A binder for this cupin domain-containing protein from Nonomuraea faces a surface where greasy side chains lie among charged ones. It has to cover the first kind without stripping water from the second and leaving their charges unpaired.

The target sequence is: MNEFCGPLRLGYDAAVVSSSGLAVTEVRELPAPFKCALFTVPQGATTELDQHDVAEMWFIHHGSGTLLSDGEELAVRAGDAIHFPGRVPHQLRNTGGEPLEVFSVWWQE

The starting binder, a nanobody, is: QVQLVESGGGLVQAGGSLRLSCAASGSTLSDYTSGWYRQAPGKQRELVAAILTDGSILYADSVKGRFTLSRDNAKNTVYLQMNSLKPEDTAVYYCNVKQGGDYWGQGTQVTVSS

Structure prediction before any mutation:
Amino acid sequence: MNEFCGPLRLGYDAAVVSSSGLAVTEVRELPAPFKCALFTVPQGATTELDQHDVAEMWFIHHGSGTLLSDGEELAVRAGDAIHFPGRVPHQLRNTGGEPLEVFSVWWQE
Amino acid sequence: QVQLVESGGGLVQAGGSLRLSCAASGSTLSDYTSGWYRQAPGKQRELVAAILTDGSILYADSVKGRFTLSRDNAKNTVYLQMNSLKPEDTAVYYCNVKQGGDYWGQGTQVTVSS
């Protein structure tokens, strides 16, 4: 008889918050072959330029901004899903009037 | 049991450099967000630099361009290279790992004299 394994409400690690208010909150102990986090870019802030081996997707949850990636600019808004192959540099600037909230998912290819 | 052992603090003249090390046991640093915080007398503990689980690195604005965070996964150790040190960098520096909660090292004193 299999033990019932219902849905889990996952917690979060404590946020990492920069002095400019950029906040990243990772989902704790996700039982999946990927990791995920919520990150928030306050009005007028820009993320660091990131480049890493993992592949990543962003789901824009709230707000709008400008994505800088590999020499291109792309406007982004709530409802967008954006995919970055591994090692593609990327940076998000909040050019909107509200906090820019992104749900991020990444995995090792 | 997660254990974090910091080293490399000390007294240095303004403009000088120090390299802090944090060796971890009971935790695989590459699986978790880790980094460095600092606390000066009379101030709240503040982020200095953190490496997130996707490999991205966050720096406090006050240290950007002067401090470099790195991690050696083979040694399970995170480093903070501190260049162009200023008196306002004087603080106790703490290693941190976020593994179902915050784990802290004992702290290492950095003192920058003018």

Every structure and outcome here is a computed prediction of the interface, and none is a laboratory measurement. Residues are numbered sequentially along each chain, without antibody-specific numbering. Each design mutates the working design, the best binder so far.

## Design 1

Suppose threonine 53 to isoleucine were introduced into the binder's CDR2 loop. What would happen to its predicted binding?

It would probably weaken. The mutation swaps a hydroxyl for hydrocarbon, but neither version has a reliable placement on the target, so contacts cannot explain the result.

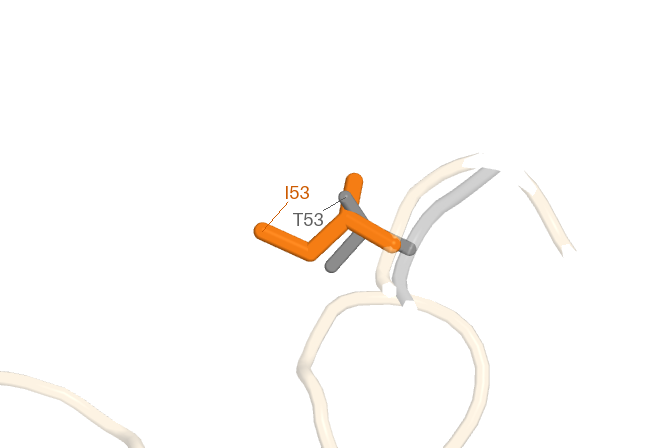
Threonine 53 to isoleucine, with the old binder laid onto the new pose, the old side chain gray and the new orange; target residues, blue in these close-ups, are too distant to appear. The close-ups each come from a single predicted structure, whose polar contacts are dashed; the description keeps to bonds found in a majority of the models.

## Design 2

What does threonine 33 to asparagine, in CDR1, do to the interaction with the target?

It is predicted to loosen it. An amide replaces a branched alcohol, and the binder's position remains too uncertain to suggest why that hurts.

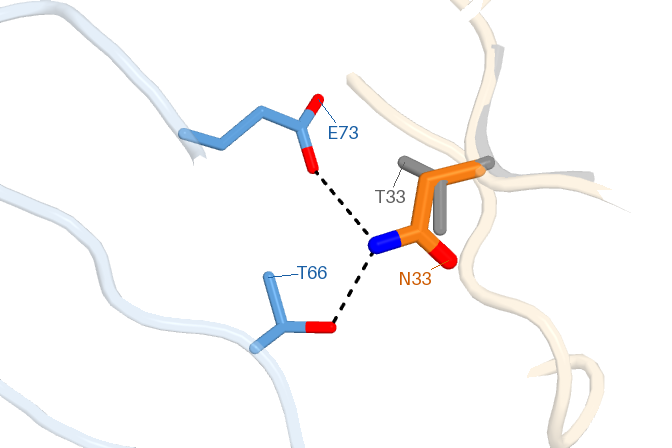
Threonine 33 to asparagine, with the old binder overlaid on the new pose, near target Thr66 and Glu73.

## Design 3

How would modelled binding shift if CDR1 took on aspartate 31 to leucine?

It would likely weaken. Trading a charge for a greasy group still yields no convincing pose to interpret, and the starting binder remains the working design.

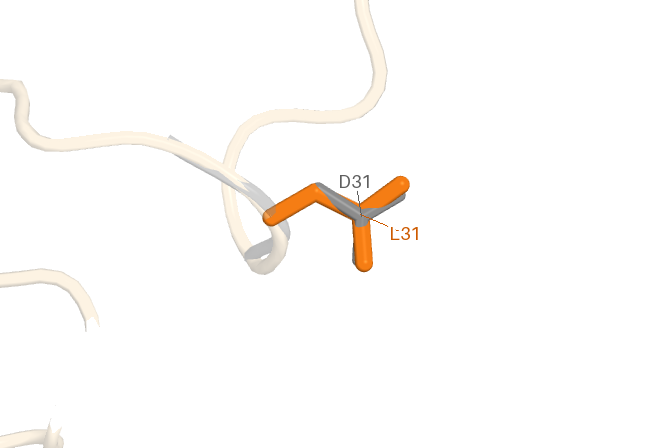
Aspartate 31 to leucine, with the old binder overlaid on the new pose and no target residue within range.

## Design 4

Could threonine 28 to lysine in CDR1, aspartate 54 to lysine in CDR2 and glutamine 99 to lysine in CDR3 together boost binding?

Yes, they are predicted to boost it greatly, and a defined pose emerges. Binder Lys54 lies against target His52, Glu56 and Trp106 and forms a salt bridge with Glu56, which aspartate would be expected to repel. Binder Lys28 and Lys99 make no consistent contact, although this design cannot apportion credit. All three lysines enter the working design.

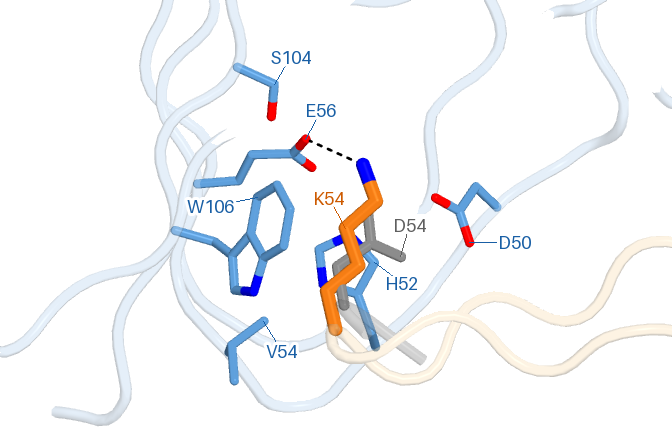
Aspartate 54 to lysine among target Asp50, His52, Val54, Glu56, Ser104 and Trp106.

## Design 5

Does aspartate 31 to isoleucine, in CDR1, weaken or strengthen the binder's grip?

It is predicted to weaken it. The backbone of binder Asp31 hydrogen-bonds to target Lys35, whereas isoleucine keeps no lasting contact. Its branched side chain may shift the loop.

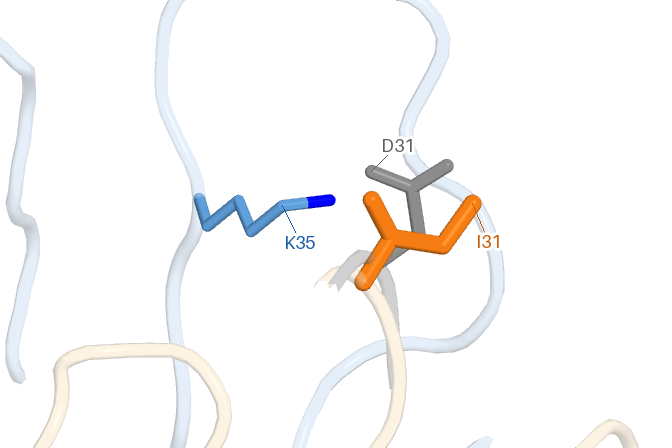
Aspartate 31 to isoleucine beside target Lys35.

## Design 6

Suppose lysine 98 to arginine were introduced into CDR3. What would happen to predicted binding?

It would probably weaken. Lysine rests on target Asp13, while arginine rests on target Ala14 and hydrogen-bonds to the backbone of Ala14 and Ala15. Binder Thr53 also gains a backbone bond to target Glu26. These apparent gains leave the decline unexplained.

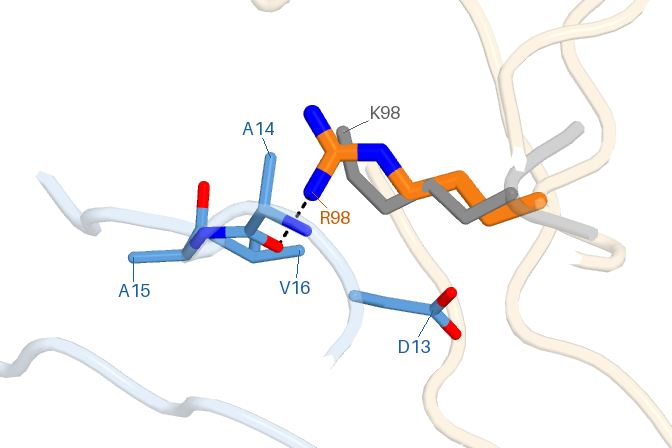
Lysine 98 to arginine beside target Asp13, Ala14, Ala15 and Val16.

## Design 7

What does serine 56 to arginine, in CDR2, do to the interaction?

It is expected to loosen it. Serine hydrogen-bonds to target Asp50. Arginine makes a salt bridge there and reaches the backbone of target Glu48, but binder Lys54 now also pairs with Asp50 and loses its packing against target Glu56. The larger residue may be unsettling its neighbor.

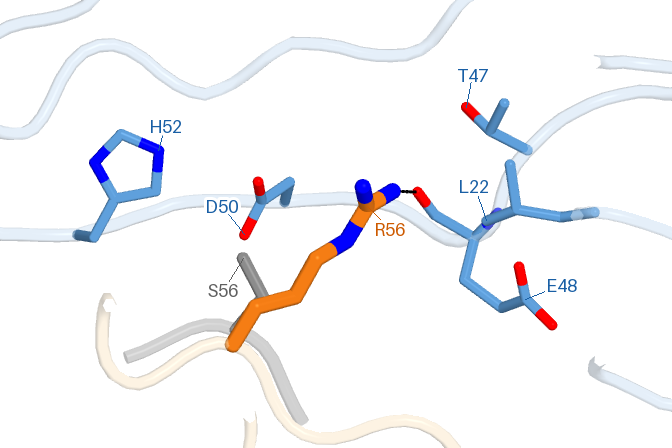
Serine 56 to arginine near target Glu48, Asp50 and His52.

## Design 8

How would modelled binding shift if CDR2 took on lysine 54 to phenylalanine?

It would likely weaken sharply. The ring packs against target Val54 and Trp106 but gives up target His52 and the salt bridge to Glu56, and contacts elsewhere rearrange. This single mutation suggests that the spot needs a positive charge as well as hydrocarbon.

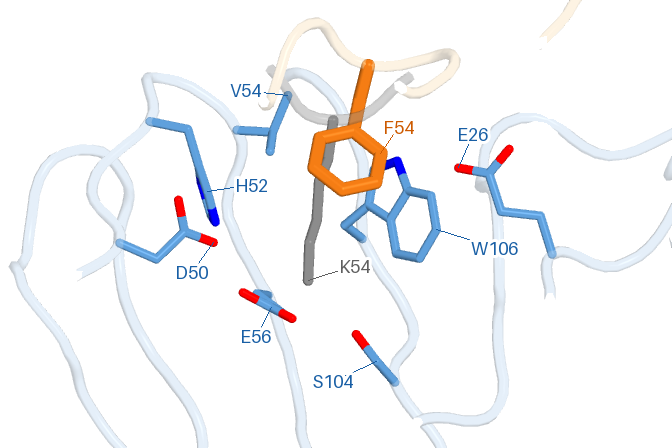
Lysine 54 to phenylalanine among target His52, Val54, Glu56 and Trp106.

## Design 9

Could glycine 100 to lysine, in CDR3, boost binding?

No, it is predicted to reduce binding. Glycine's backbone hydrogen bond to target Arg28 gives way to packing and a salt bridge with target Glu29. An exposed charge pair may be poor compensation for glycine's backbone freedom.

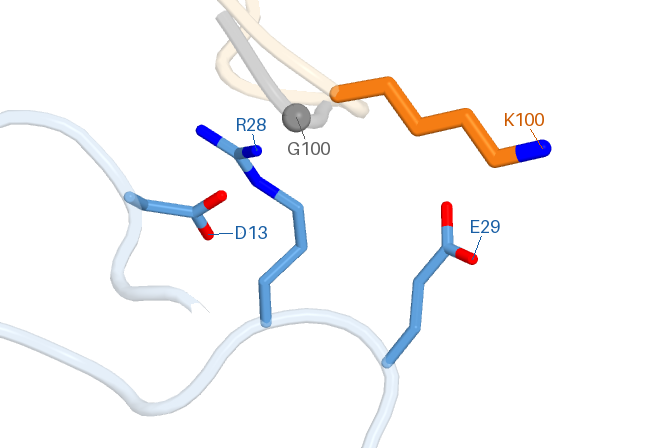
Glycine 100 to lysine near target Asp13, Arg28 and Glu29.

## Design 10

Does leucine 58 to phenylalanine, in CDR2, weaken or strengthen the grip?

It is predicted to strengthen it. Leucine touches target Val16 and Ser18, whereas the ring spans Ser18, Leu22 and Val24, plausibly covering these greasy strands better. Binder Thr33 now meets Val16, and binder Lys98 moves from target Asp13 to Ala15, bonding to its backbone. The gain comes despite lost contacts at binder Asp31 and Asp61, and Phe58 joins the working design.

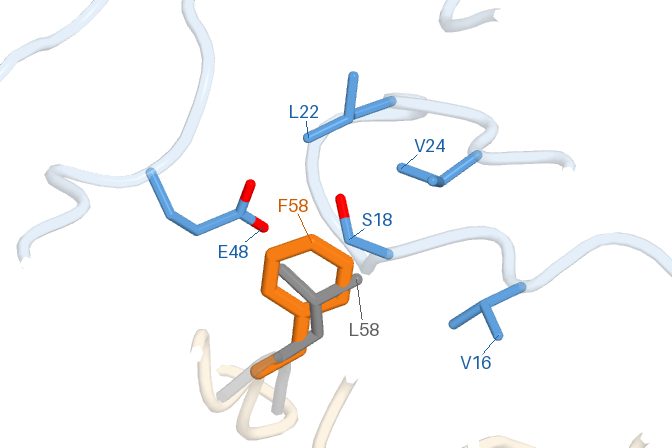
Leucine 58 to phenylalanine over target Val16, Ser18, Leu22, Val24 and Glu48.

## Design 11

Suppose tyrosine 32 to threonine in CDR1 were introduced with alanine 50 to proline and leucine 52 to tryptophan in CDR2. What would happen to predicted binding?

It would probably weaken greatly. Binder Pro50 presses closer to target Val16, and binder Trp52 extends from target Val24 to Val16 and Glu26. However, position 32 loses its hydrogen bond to target Glu29, binder Phe58 leaves Val24, and binder Lys98 releases target Ala15. Crowding is possible, but no one mutation can be blamed.

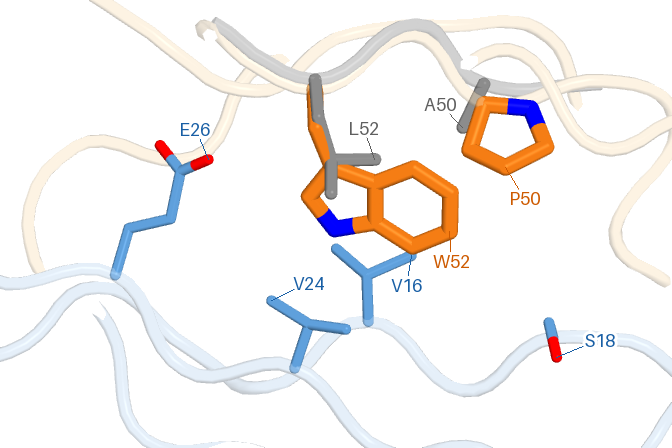
Leucine 52 to tryptophan and alanine 50 to proline near target Val16, Ser18, Val24 and Glu26.

## Design 12

What does threonine 33 to asparagine, in CDR1, do to the interaction in the current working design?

It is expected to tighten it. Threonine touches target Val16 and hydrogen-bonds to Glu26, while asparagine packs against both. Binder Phe58 also shifts from target Val24 toward Glu48. The amide may fit this greasy and acidic boundary more snugly, and Asn33 is kept. The same mutation fared worse in design 2, so its value seems to depend on the rest of the binder.

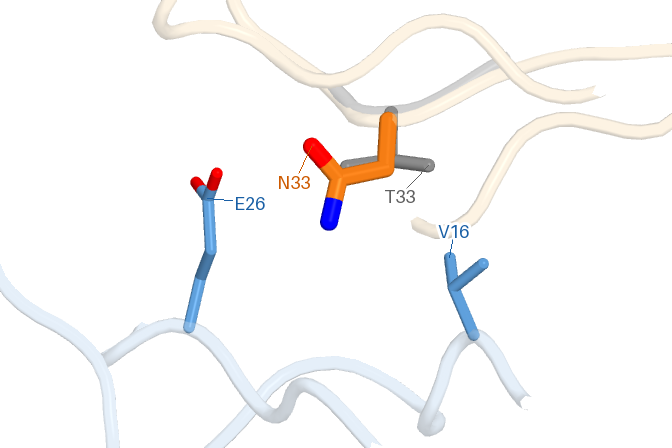
Threonine 33 to asparagine beside target Val16 and Glu26.

## Design 13

How would modelled binding shift with asparagine 33 to threonine, phenylalanine 58 to leucine and lysine 99 to glycine, one in each CDR?

It would likely weaken markedly. Binder Thr33 hydrogen-bonds to target Glu26 but lacks asparagine's packing, and binder Leu58 retains only target Ser18. Position 99 merely grazes the target either way, yet binder Lys98 loses target Ala15 and Val16. Undoing both earlier gains probably contributes, though glycine's share is unknown.

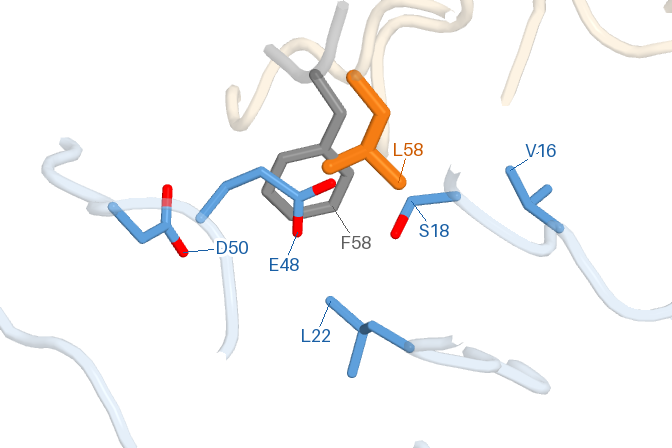
Phenylalanine 58 to leucine near target Ser18, Leu22 and Glu48.

## Design 14

Could lysine 98 to arginine, in CDR3, boost binding with Asn33 and Phe58 in place?

No, it is predicted to reduce binding greatly. Both side chains touch target Ala14 and Ala15 and bond to the Ala15 backbone, but arginine misses Val16, which binder Phe58 picks up. Contacts hardly explain so large a drop. With design 6, it hints that lysine's slimmer tip suits this loop.

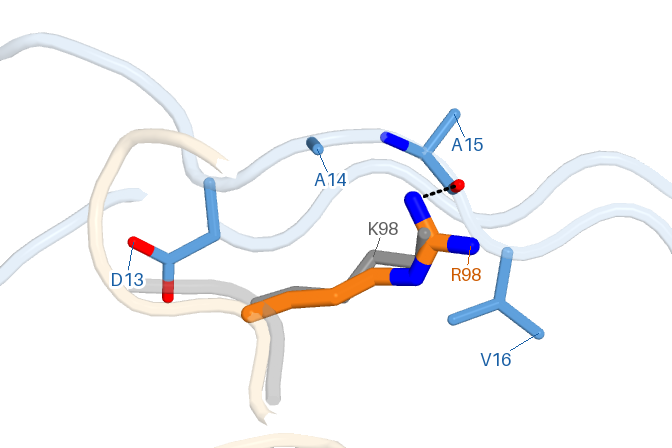
Lysine 98 to arginine along target Asp13, Ala14, Ala15 and Val16.

## Design 15

Do asparagine 33 to threonine in CDR1, with threonine 53 to arginine and phenylalanine 58 to leucine in CDR2, weaken or strengthen the grip?

They are predicted to weaken it greatly. Binder Thr53 already packs and hydrogen-bonds with target Glu26, and arginine adds salt bridges to Glu26 and Asp13. But binder Thr33 lacks asparagine's packing, and binder Leu58 touches only target Glu48. The new charge pairs apparently cannot offset these losses, though arginine's own effect is not isolated.

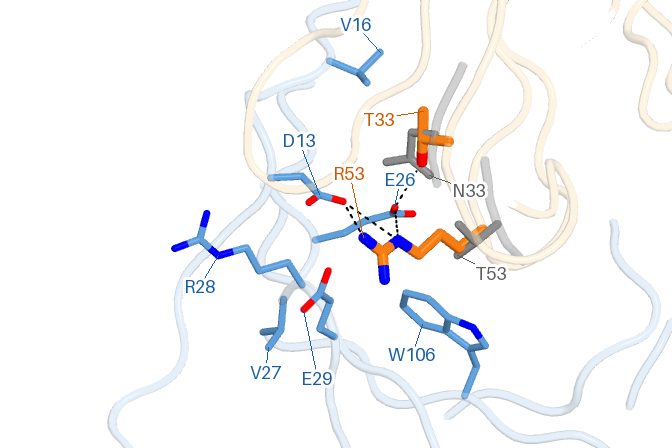
Threonine 53 to arginine and asparagine 33 to threonine near target Asp13, Val16 and Glu26.

## Design 16

Suppose leucine 52 to arginine, glycine 55 to leucine and tyrosine 59 to phenylalanine were introduced into CDR2. What would happen to predicted binding?

It would probably weaken drastically, and the pose becomes uncertain. Binder Leu52 covers target Val16 and Val24, an unwelcoming place for a charge. Binder Gly55 skims target Gln51 and His52, where leucine may lack room, and binder Tyr59 just brushes target Ser19. The three effects are entangled here.

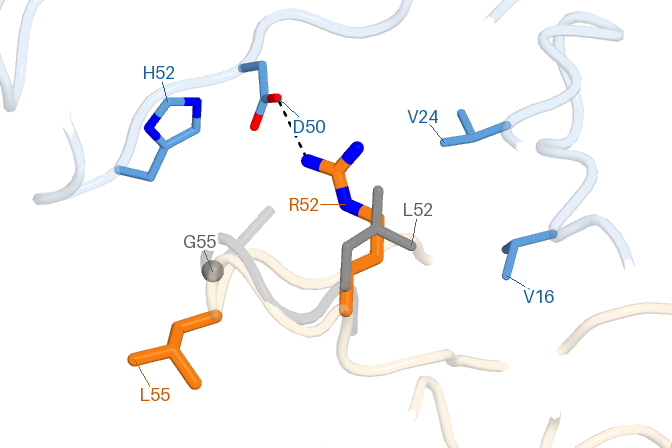
Leucine 52 to arginine and glycine 55 to leucine near target Val16, Val24, Asp50 and His52.

## Design 17

What does tyrosine 59 to phenylalanine, in CDR2, do to the interaction on its own?

Nothing notable, as the interaction is predicted to hold. Either ring only brushes target Ser19, so the hydroxyl seems dispensable. That points to the other two mutations in design 16 as the likelier trouble. The working design keeps Tyr59.

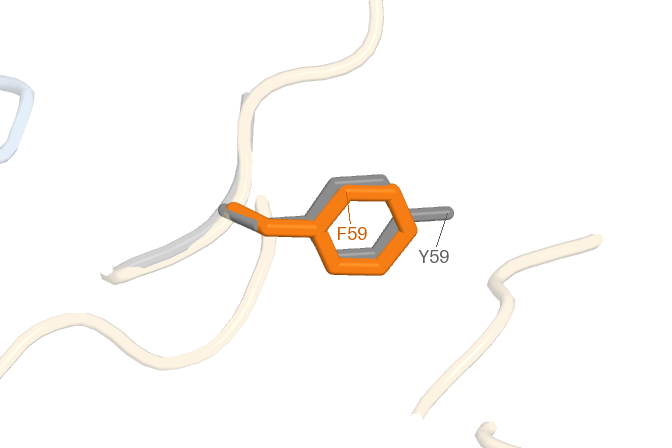
Tyrosine 59 to phenylalanine, with no target residue near enough to draw.

## What this target asks of a binder

The best binder is design 12, carrying Lys28, Asn33, Lys54, Phe58 and Lys99. It has a confidently modelled interface and is predicted to bind far better than the start.

Its sequence is: QVQLVESGGGLVQAGGSLRLSCAASGSKLSDYNSGWYRQAPGKQRELVAAILTKGSIFYADSVKGRFTLSRDNAKNTVYLQMNSLKPEDTAVYYCNVKKGGDYWGQGTQVTVSS

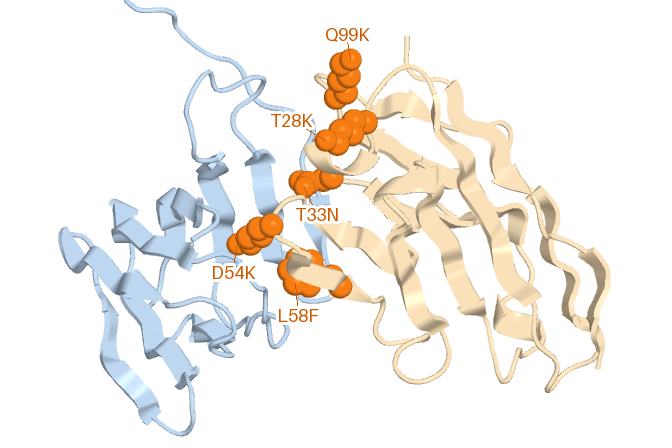
The final complex, with the target pale blue, the binder pale orange and side chains that differ from the start as orange spheres.

The predictions favor an interface led by CDR2. Binder position 54 does best with lysine, pairing with target Glu56 while lying against His52 and Trp106. Position 58 prefers an aromatic ring over target Ser18 and Leu22, and binder Leu52 supplies moderate hydrophobic bulk against target Val16 and Val24. Compact polar side chains line the acids, with binder Asn33 and Thr53 at target Glu26 and binder Ser56 at target Asp50. In CDR3, lysine at 98 follows the target from Ala14 to Val16, and glycine at 100 makes backbone bonds with target Asp13 and Ala14.

The predictions discourage greasy side chains at binder positions 31 and 54, arginine at 56 or 98, and lysine at 100. Bulkier residues at 52 and 55 are suspect, though tested only in combination. An extra salt bridge is no guarantee of better predicted binding, and a charge seems to help only where its side chain also fits.